The starting design is a 75-residue minibinder set against a single-stranded DNA binding protein from an unclassified Caudoviricetes phage.

Target sequence: MAIVILKDVKVGRVFFGGKGAEFVESFTKQDGTTGTKKYSAFFDAPHGLNEGDTGNVSGLLSVKARLWEREGEPAVPMADIVLNSPRFEATGGSDDSDTPF

Starting binder: GKKLVRVTMFARRRGIPRVFTIDLVVPDDYDDDENEYENLKMAAYESKDLDNLYDRLVSQGYSIFNISVSLIKDL

Co-folded model of the target and the binder:
Amino acid sequence: MAIVILKDVKVGRVFFGGKGAEFVESFTKQDGTTGTKKYSAFFDAPHGLNEGDTGNVSGLLSVKARLWEREGEPAVPMADIVLNSPRFEATGGSDDSDTPF
Amino acid sequence: GKKLVRVTMFARRRGIPRVFTIDLVVPDDYDDDENEYENLKMAAYESKDLDNLYDRLVSQGYSIFNISVSLIKDL
């Protein structure tokens, strides 16, 4: 069971009546443009987070590989990525180089 | 438009995995389909029917550890 720690993420959409959240990780691509990765997280109880909150999140990683299929188009490989038992720590000035684990 | 999607919930209770499915009609107002999967997934997550199923399964002791959304058809 892999524990993952994501530093300096932003809360995206909230769902499941406040028991679910999207976390958005930003990074700089080799060509200098900004990329993002999105993770869904399922909480055991309402989390109290709001879209736009920033911080660090940890959780148990679940990944399911799949194909996205649509008629008349090539299948697109993708993954459903979920953090289970998530813990979010709000930060006012997080620095992704300094996180202890 | 609207789309018919199948939501597959991957659950576990007392170490035993279970799979639950529900078909949903979700709105699709997105013009650019580069993120079609993510838009449909989030539309499903915001569905009251899925929210109710999620709450029911959690109340029965299931832990939902992943969810997949598949397109059945455009409506």
């Amino acid at each position: 069971m892999a524990i993952v720690i994501l530093k300096d993420v932003k809360v995206g959409r909230v769902f499941f009546g406040g028991k679910g959240a999207e976390f958005v990780e930003s990074f700089t691509k080799q060509d200098g443009t900004t990329g993002t990765k999105k993770y869904s997280a399922f909480f055991d109880a309402p989390h109290g987070l709001n879209e736009g909150d920033t911080g660090n999140v940890s959780g148990l990683l679940s990944v399911k590989a799949r194909l996205w299929e649509r008629e008349g188009e090539p299948a697109v490989p993708m993954a459903d990525i979920v953090l289970n038992s998530p813990r979010f720590e709000a930060t006012g000035g997080s620095d992704d180089s300094d996180t202890p684990f | 438009g609207k789309k018919l999607v199948r939501v597959t919930m991957f659950a576990r209770r007392r170490g035993i995995p279970r799979v639950f499915t529900i078909d949903l009609v979700v709105p699709d107002d997105y013009d650019d389909d580069e993120n079609e999967y993510e838009n449909l997934k989030m539309a499903a997550y915001e569905s009251k029917d899925l929210d109710n199923l999620y709450d029911r399964l959690v109340s029965q002791g299931y832990s939902i550890f992943n969810i997949s959304v598949s397109l059945i058809k455009d409506l």

The binder's first helix lies across the target's strands, from R13 and F15 to W68 and D80. Its second helix meets the target's F16 loop, and its third strand hydrogen-bonds to target S62, R66, D80 and N84. Every structure and binding outcome described here is computed, not measured. Each variant is compared with the template, the best design so far, which is initially the starting design.

## E36->D

What happens when E36->D shortens an acidic side chain in the first helix?

Prediction: The swap is neutral. Binder E36 hydrogen-bonds to target W68, rests against it and forms a salt bridge with target R70. Aspartate keeps the bridge but no longer reaches the tryptophan, suggesting that this contact is dispensable.

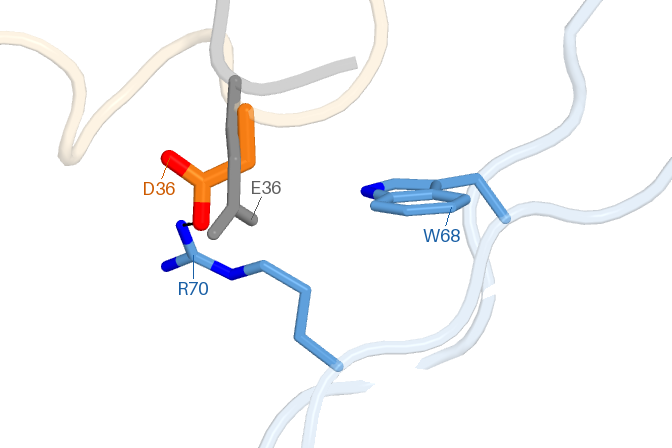
E36->D beside target W68 and R70, with the old side chain gray, the new one orange and target residues blue. The close-ups each come from a single predicted structure, whose polar contacts are dashed; the text counts only contacts that most of the models share.

## Y37->E

How does Y37->E, an acid for a ring in the first helix, fare?

Prediction: Binding is essentially unchanged. The tyrosine lies against target W68 and M78 and hydrogen-bonds to D80. Glutamate still touches the first two and pairs with target R66, but brings negative charge near D80. The attraction and repulsion may cancel.

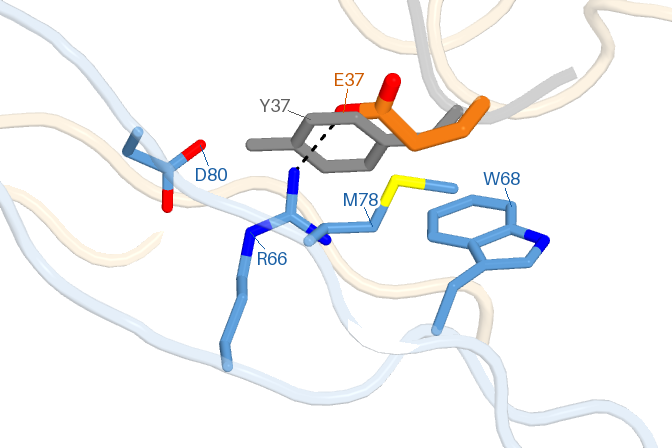
Y37->E with target R66, W68, M78 and D80.

## E36->L

What does removing the charge with E36->L do?

Prediction: It makes no real difference. Leucine stays against target W68 and R70 without glutamate's hydrogen bond or salt bridge, and binder D74 also loses its bridge to R70. Nonpolar contact appears to serve about as well here.

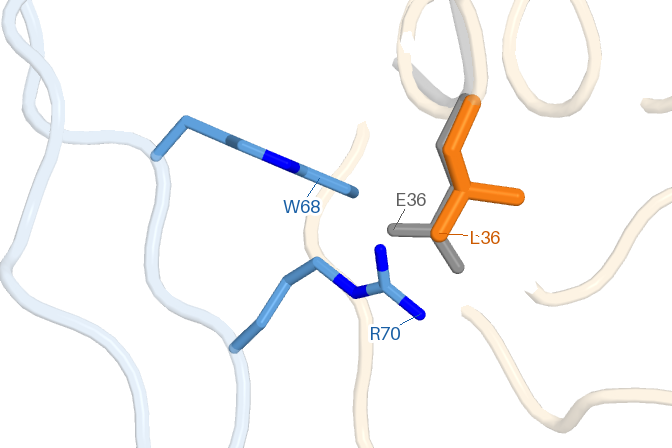
E36->L with target W68 and R70.

## P17->E + K41->L + D51->E

What comes of P17->E + K41->L + D51->E, spread over the second strand and both helices?

Prediction: The combination is neutral. Binder position 17 stays off the interface. Leucine 41 gives up lysine's salt bridge to target D80 and only grazes S40. Glutamate 51 keeps its contact with target F16, adding a hydrogen bond to the G17 backbone and a bridge to K19. Gains and losses may offset each other.

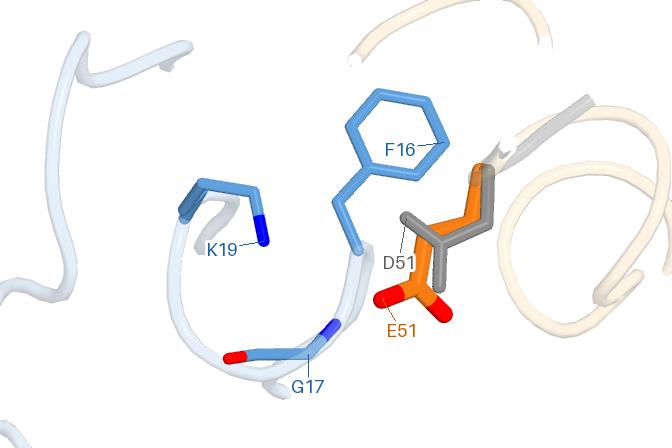
D51->E with target F16, G17 and K19.

## M42->E

How does the first helix respond to M42->E?

Prediction: The calculation has no preference. Methionine spans target R13, F15 and E22, whereas glutamate engages only R13. Its new salt bridge there plausibly makes up for the lost packing.

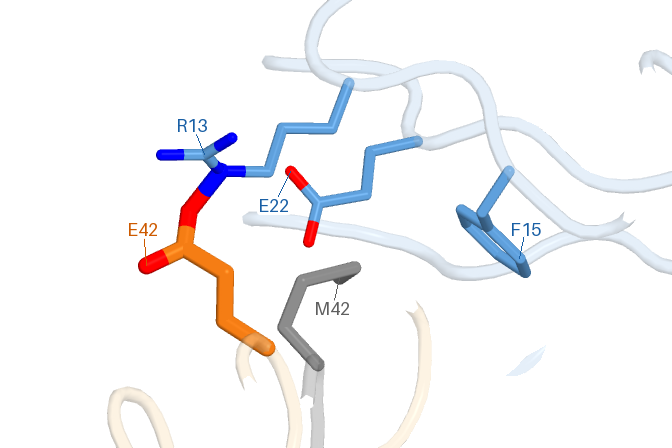
M42->E with target R13, F15 and E22.

## M42->F + Y45->F + V69->Y

What follows from M42->F + Y45->F + V69->Y, in the first helix and third strand?

Prediction: The result is a large predicted loss. Binder F42 keeps target R13 and F15 but leaves E22. Binder F45 touches the same target rings as the tyrosine, and Y69 retains the backbone hydrogen bond to target R66. These modest changes do not explain the drop, and no single swap can be blamed.

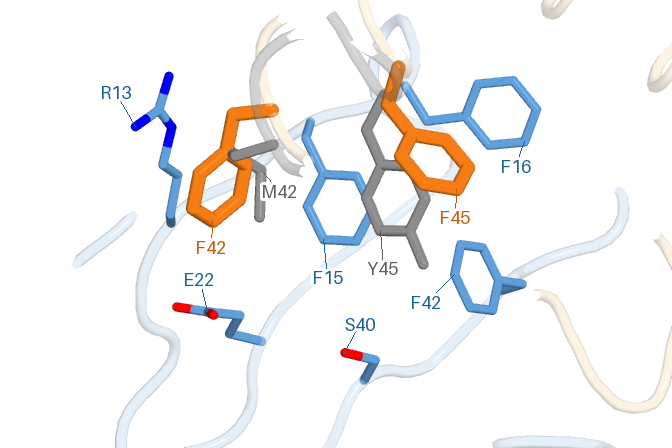
Y45->F + M42->F with target R13, F15, F16, E22, S40 and F42.

## Y45->W

What is the effect of a larger ring, Y45->W, in the first helix?

Prediction: It impairs binding. Tyrosine nestles among target F15, F16 and F42, but tryptophan touches only F15, and binder I64 also loses target F42. The bulkier ring probably fits this aromatic cluster poorly.

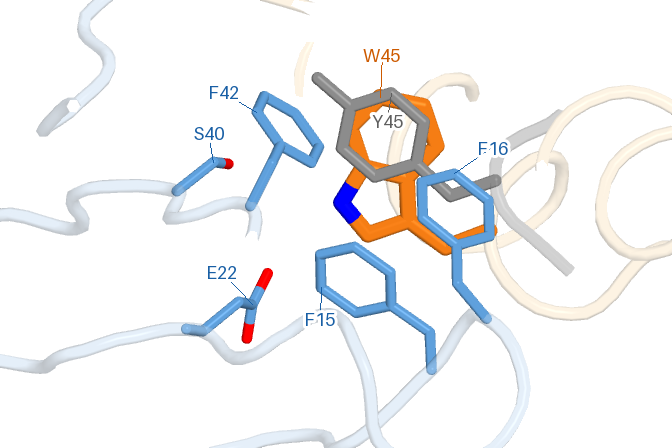
Y45->W with target F15, F16, E22, S40 and F42.

## N66->F + I67->F + S68->Y

How does the third strand take N66->F + I67->F + S68->Y?

Prediction: The variant is strongly disfavored. Phenylalanine 66 makes broad contact but cannot form asparagine's hydrogen bonds to target S62 and the D80 backbone. Phenylalanine 67 keeps target F42 and loses F16, while tyrosine 68 loses serine's bond to target D80. Together, the rings likely crowd a surface suited to smaller, partly polar side chains.

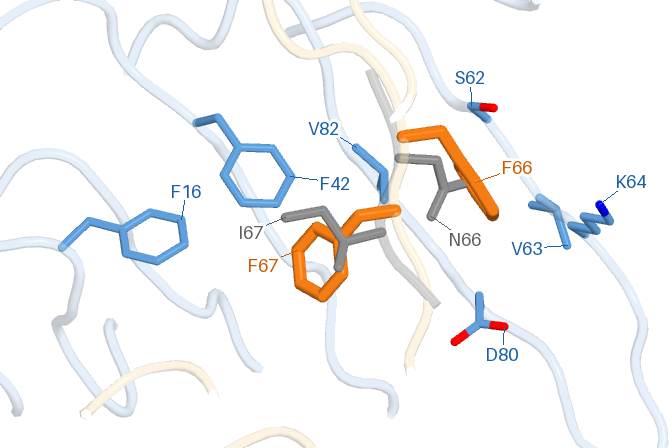
N66->F + I67->F with target F16, F42, S62, V63, K64, D80 and V82.

## D51->E

What does D51->E do alone in the second helix?

Prediction: It brings a predicted gain and becomes the new template. Both acids rest against target F16, but the longer glutamate also hydrogen-bonds to the G17 backbone, which may account for the benefit. The earlier neutral combination suggests that its companion swaps masked this gain.

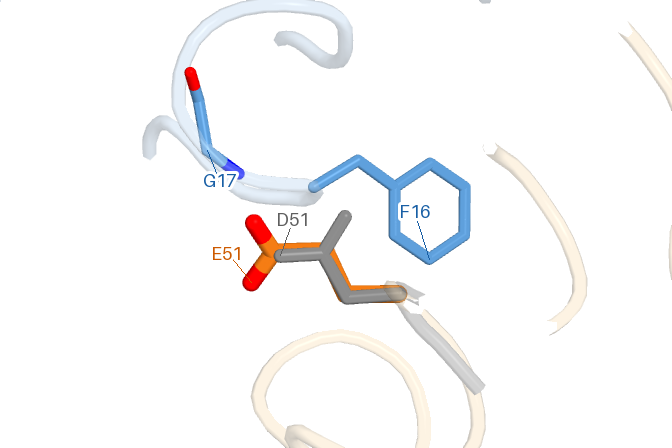
D51->E with target F16 and G17.

## T8->R + E34->G + E51->S

Where does T8->R + E34->G + E51->S leave the design?

Prediction: It stays about level with the template. Position 8, in the first strand, has no lasting target contact either way. Glycine removes the salt bridge from binder loop residue E34 to target K38. Serine 51 keeps target F16 but drops the G17 bond, so that bond seems not to be essential, at least in this combination.

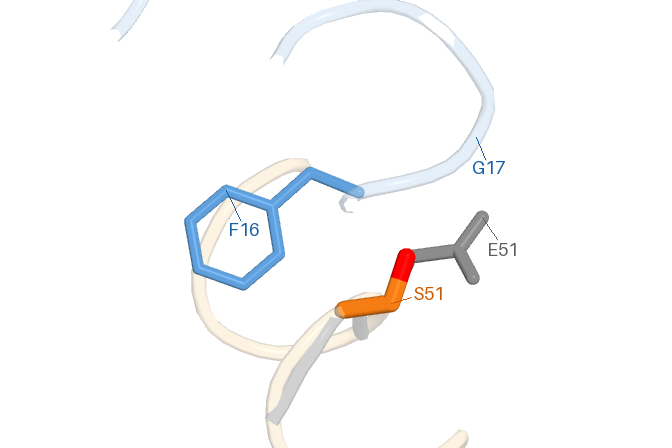
E51->S with target F16 and G17.

## L40->A

How much does trimming the first helix with L40->A matter?

Prediction: The change is neutral. Alanine still touches target W68, as leucine does, although binder V69 and S70 lose their hydrogen bonds to target R66. A small nonpolar group appears sufficient.

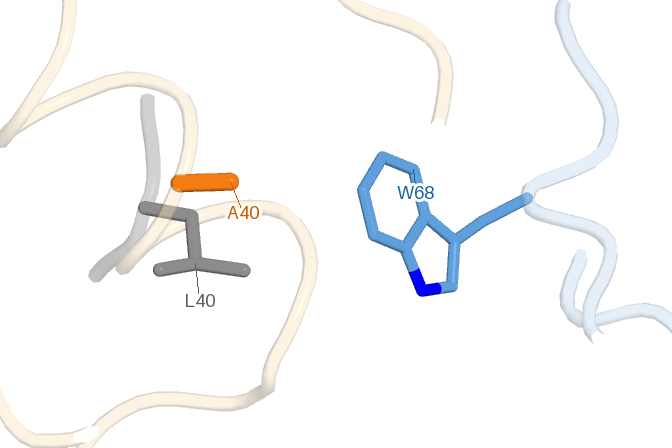
L40->A with target W68.

## E36->I

How does a branched side chain, E36->I, compare?

Prediction: There is neither gain nor loss. Isoleucine keeps contact with target W68 but gives up the hydrogen bond and all contact with R70. With aspartate and leucine also tolerated, no particular interaction at binder position 36 seems required.

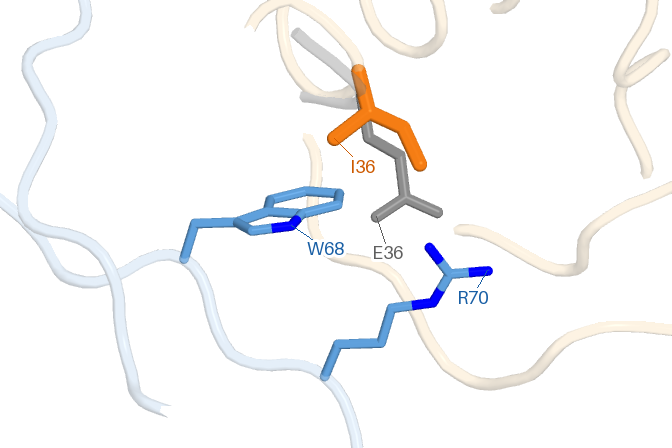
E36->I with target W68 and R70.

## V69->L

What does V69->L change in the third strand?

Prediction: Binding is about the same. Valine's backbone hydrogen bond to target R66 disappears, as does the bond from neighboring binder S70. Leucine instead leans against target W68, which may compensate.

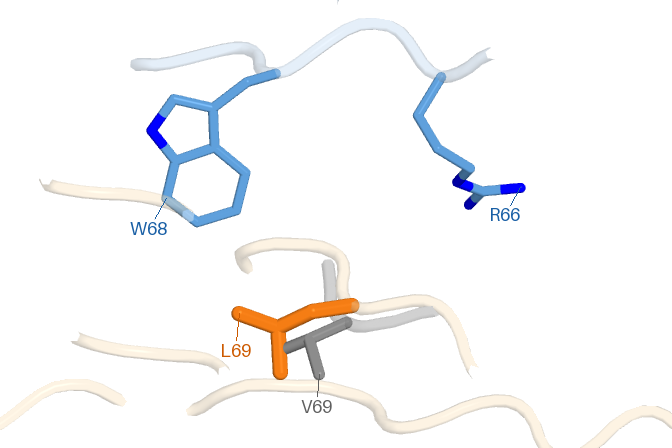
V69->L with target R66 and W68.

## E51->W + Y54->M + D55->Q

What results from reworking the second helix with E51->W + Y54->M + D55->Q?

Prediction: The set is deleterious. Tryptophan touches target F16 and K19 but lacks the G17 bond. Methionine keeps target F16 and F42, losing tyrosine's contact with K19 and bond to the F43 backbone. Glutamine gives up aspartate's bridge to target K19. Elsewhere, binder K41 parts from target D80 and binder I67 from target F16. The cause cannot be narrowed to one swap.

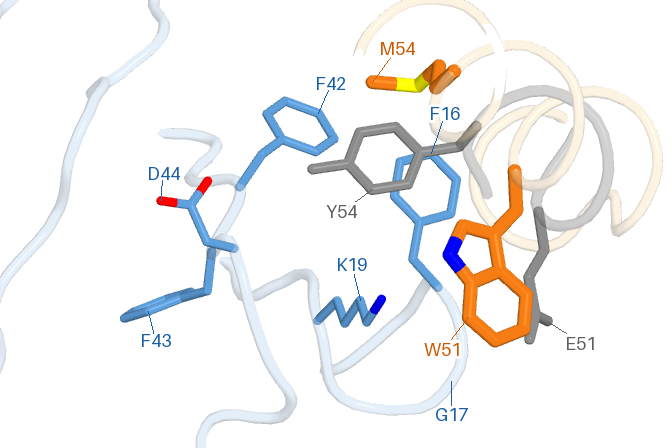
Y54->M + E51->W with target F16, G17, K19, F42, F43 and D44.

## T8->F

What does T8->F contribute in the first strand?

Prediction: Its effect is neutral. Neither threonine nor phenylalanine makes sustained contact with the target, so the ring presumably has nothing to add to the interface.

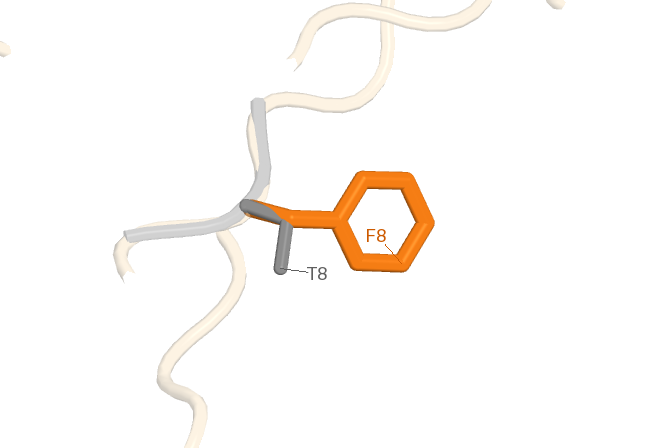
T8->F, with no target residue near enough to be drawn.

## S68->T

What difference does the extra methyl group of S68->T make in the third strand?

Prediction: It causes a predicted loss. Serine lies against target R66 and hydrogen-bonds to D80, while threonine touches both without that bond. The branched side chain may sit awkwardly here, though the contacts do not show that the missing bond alone is responsible.

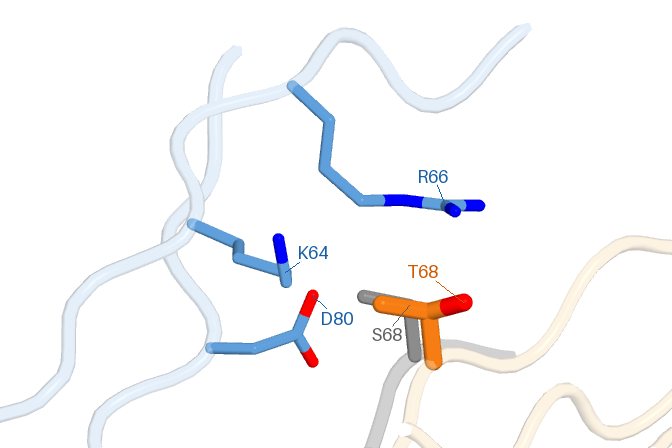
S68->T with target K64, R66 and D80.

## L50->R + F65->S + N66->Y

How does L50->R + F65->S + N66->Y, in the second helix and third strand, turn out?

Prediction: Binding is severely impaired. In the template, binder L50 rests on target F16, the F65 backbone bonds to target N84, and N66 bonds to target S62 and D80. The variant cannot be placed reliably, so its contacts are unknown. This is another large loss involving a ring at position 66, although that swap is not isolated in either case.

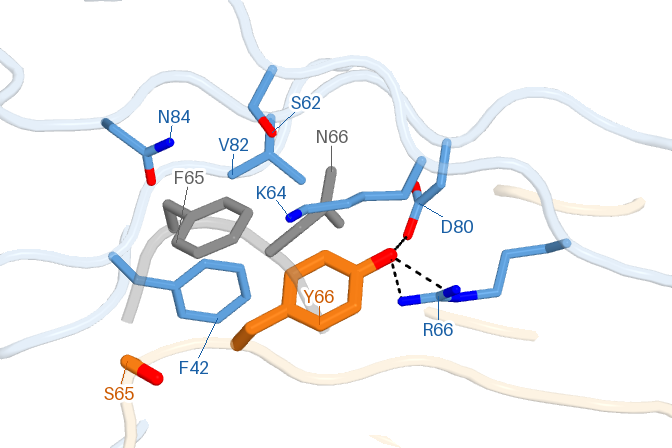
N66->Y + F65->S with target F42, S62, K64, R66, D80, V82 and N84.

## Y30->D + Y54->W + S68->D

What is the net effect of Y30->D + Y54->W + S68->D?

Prediction: Together they are neutral. Binder loop position 30 loses a faint contact with target R13. Tryptophan 54 keeps target F16 and F42 but not K19 or the F43 bond. Aspartate 68 stays against target R66 and trades the D80 hydrogen bond for an uneasy meeting of negative charges. That bond can apparently be spared in some settings.

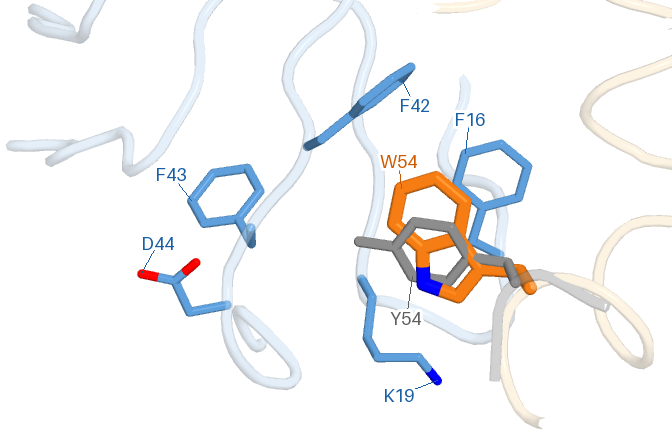
Y54->W with target F16, K19, F42, F43 and D44.

## E34->R + Y54->F + D55->L

What happens with E34->R + Y54->F + D55->L, in the loop and second helix?

Prediction: The variant improves binding and becomes the template. Arginine 34 replaces the bridge to target K38 with one to E22, still touching K38 and sitting near positively charged R13. Binder D31 now pairs with target R13, and binder D33 bonds to target K38. Phenylalanine 54 keeps target F16 and F42 without the K19 contact or F43 bond, and leucine 55 only brushes F16 and K19. The loop's new pairings may outweigh the lost polar contacts, but the credit belongs to the set.

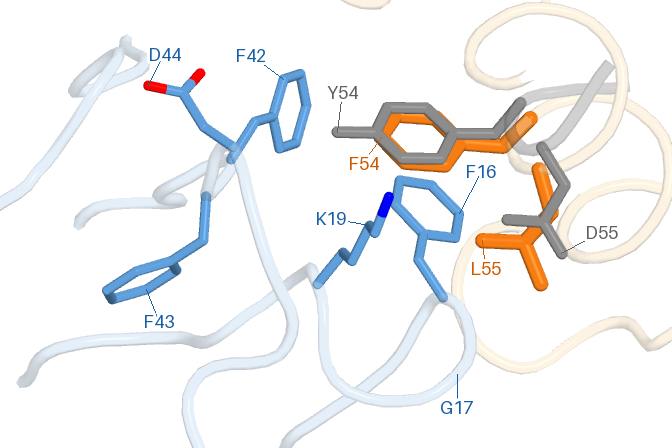
Y54->F + D55->L with target F16, G17, K19, F42, F43 and D44.

## What the target wants

The best design carries E34->R + D51->E + Y54->F + D55->L. It shows a large predicted gain over the start, with a confidently modelled interface.

Final binder: GKKLVRVTMFARRRGIPRVFTIDLVVPDDYDDDRNEYENLKMAAYESKDLENLFLRLVSQGYSIFNISVSLIKDL

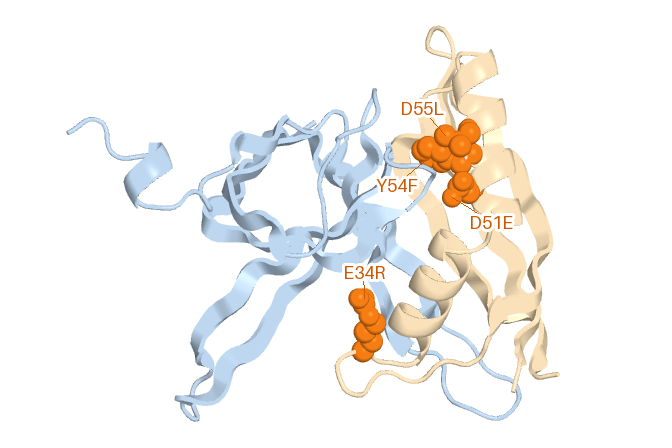
The final complex, with the target pale blue, the binder pale orange and side chains that differ from the start as orange spheres.

The predictions favor close hydrophobic coverage of target F15, F16 and F42 by binder Y45, L50, F54, I64 and I67. Tyrosine is preferred to tryptophan at binder position 45, and glutamate to aspartate at 51, beside the target's F16 loop.

Along the binder's third strand, they favor keeping the small polar N66 and S68 facing target S62 and D80. Threonine at 68 is disfavored, as are the tested combinations with a ring at 66 and the set M42->F + Y45->F + V69->Y.

In the favored loop, binder D31, D33 and R34 complement the charges of target R13, K38 and E22, respectively, though their separate contributions are unknown. Around target W68 and R70 there is more freedom: binder position 36 accepts acidic or aliphatic side chains, 37 glutamate, 40 alanine and 69 leucine, each without a predicted gain.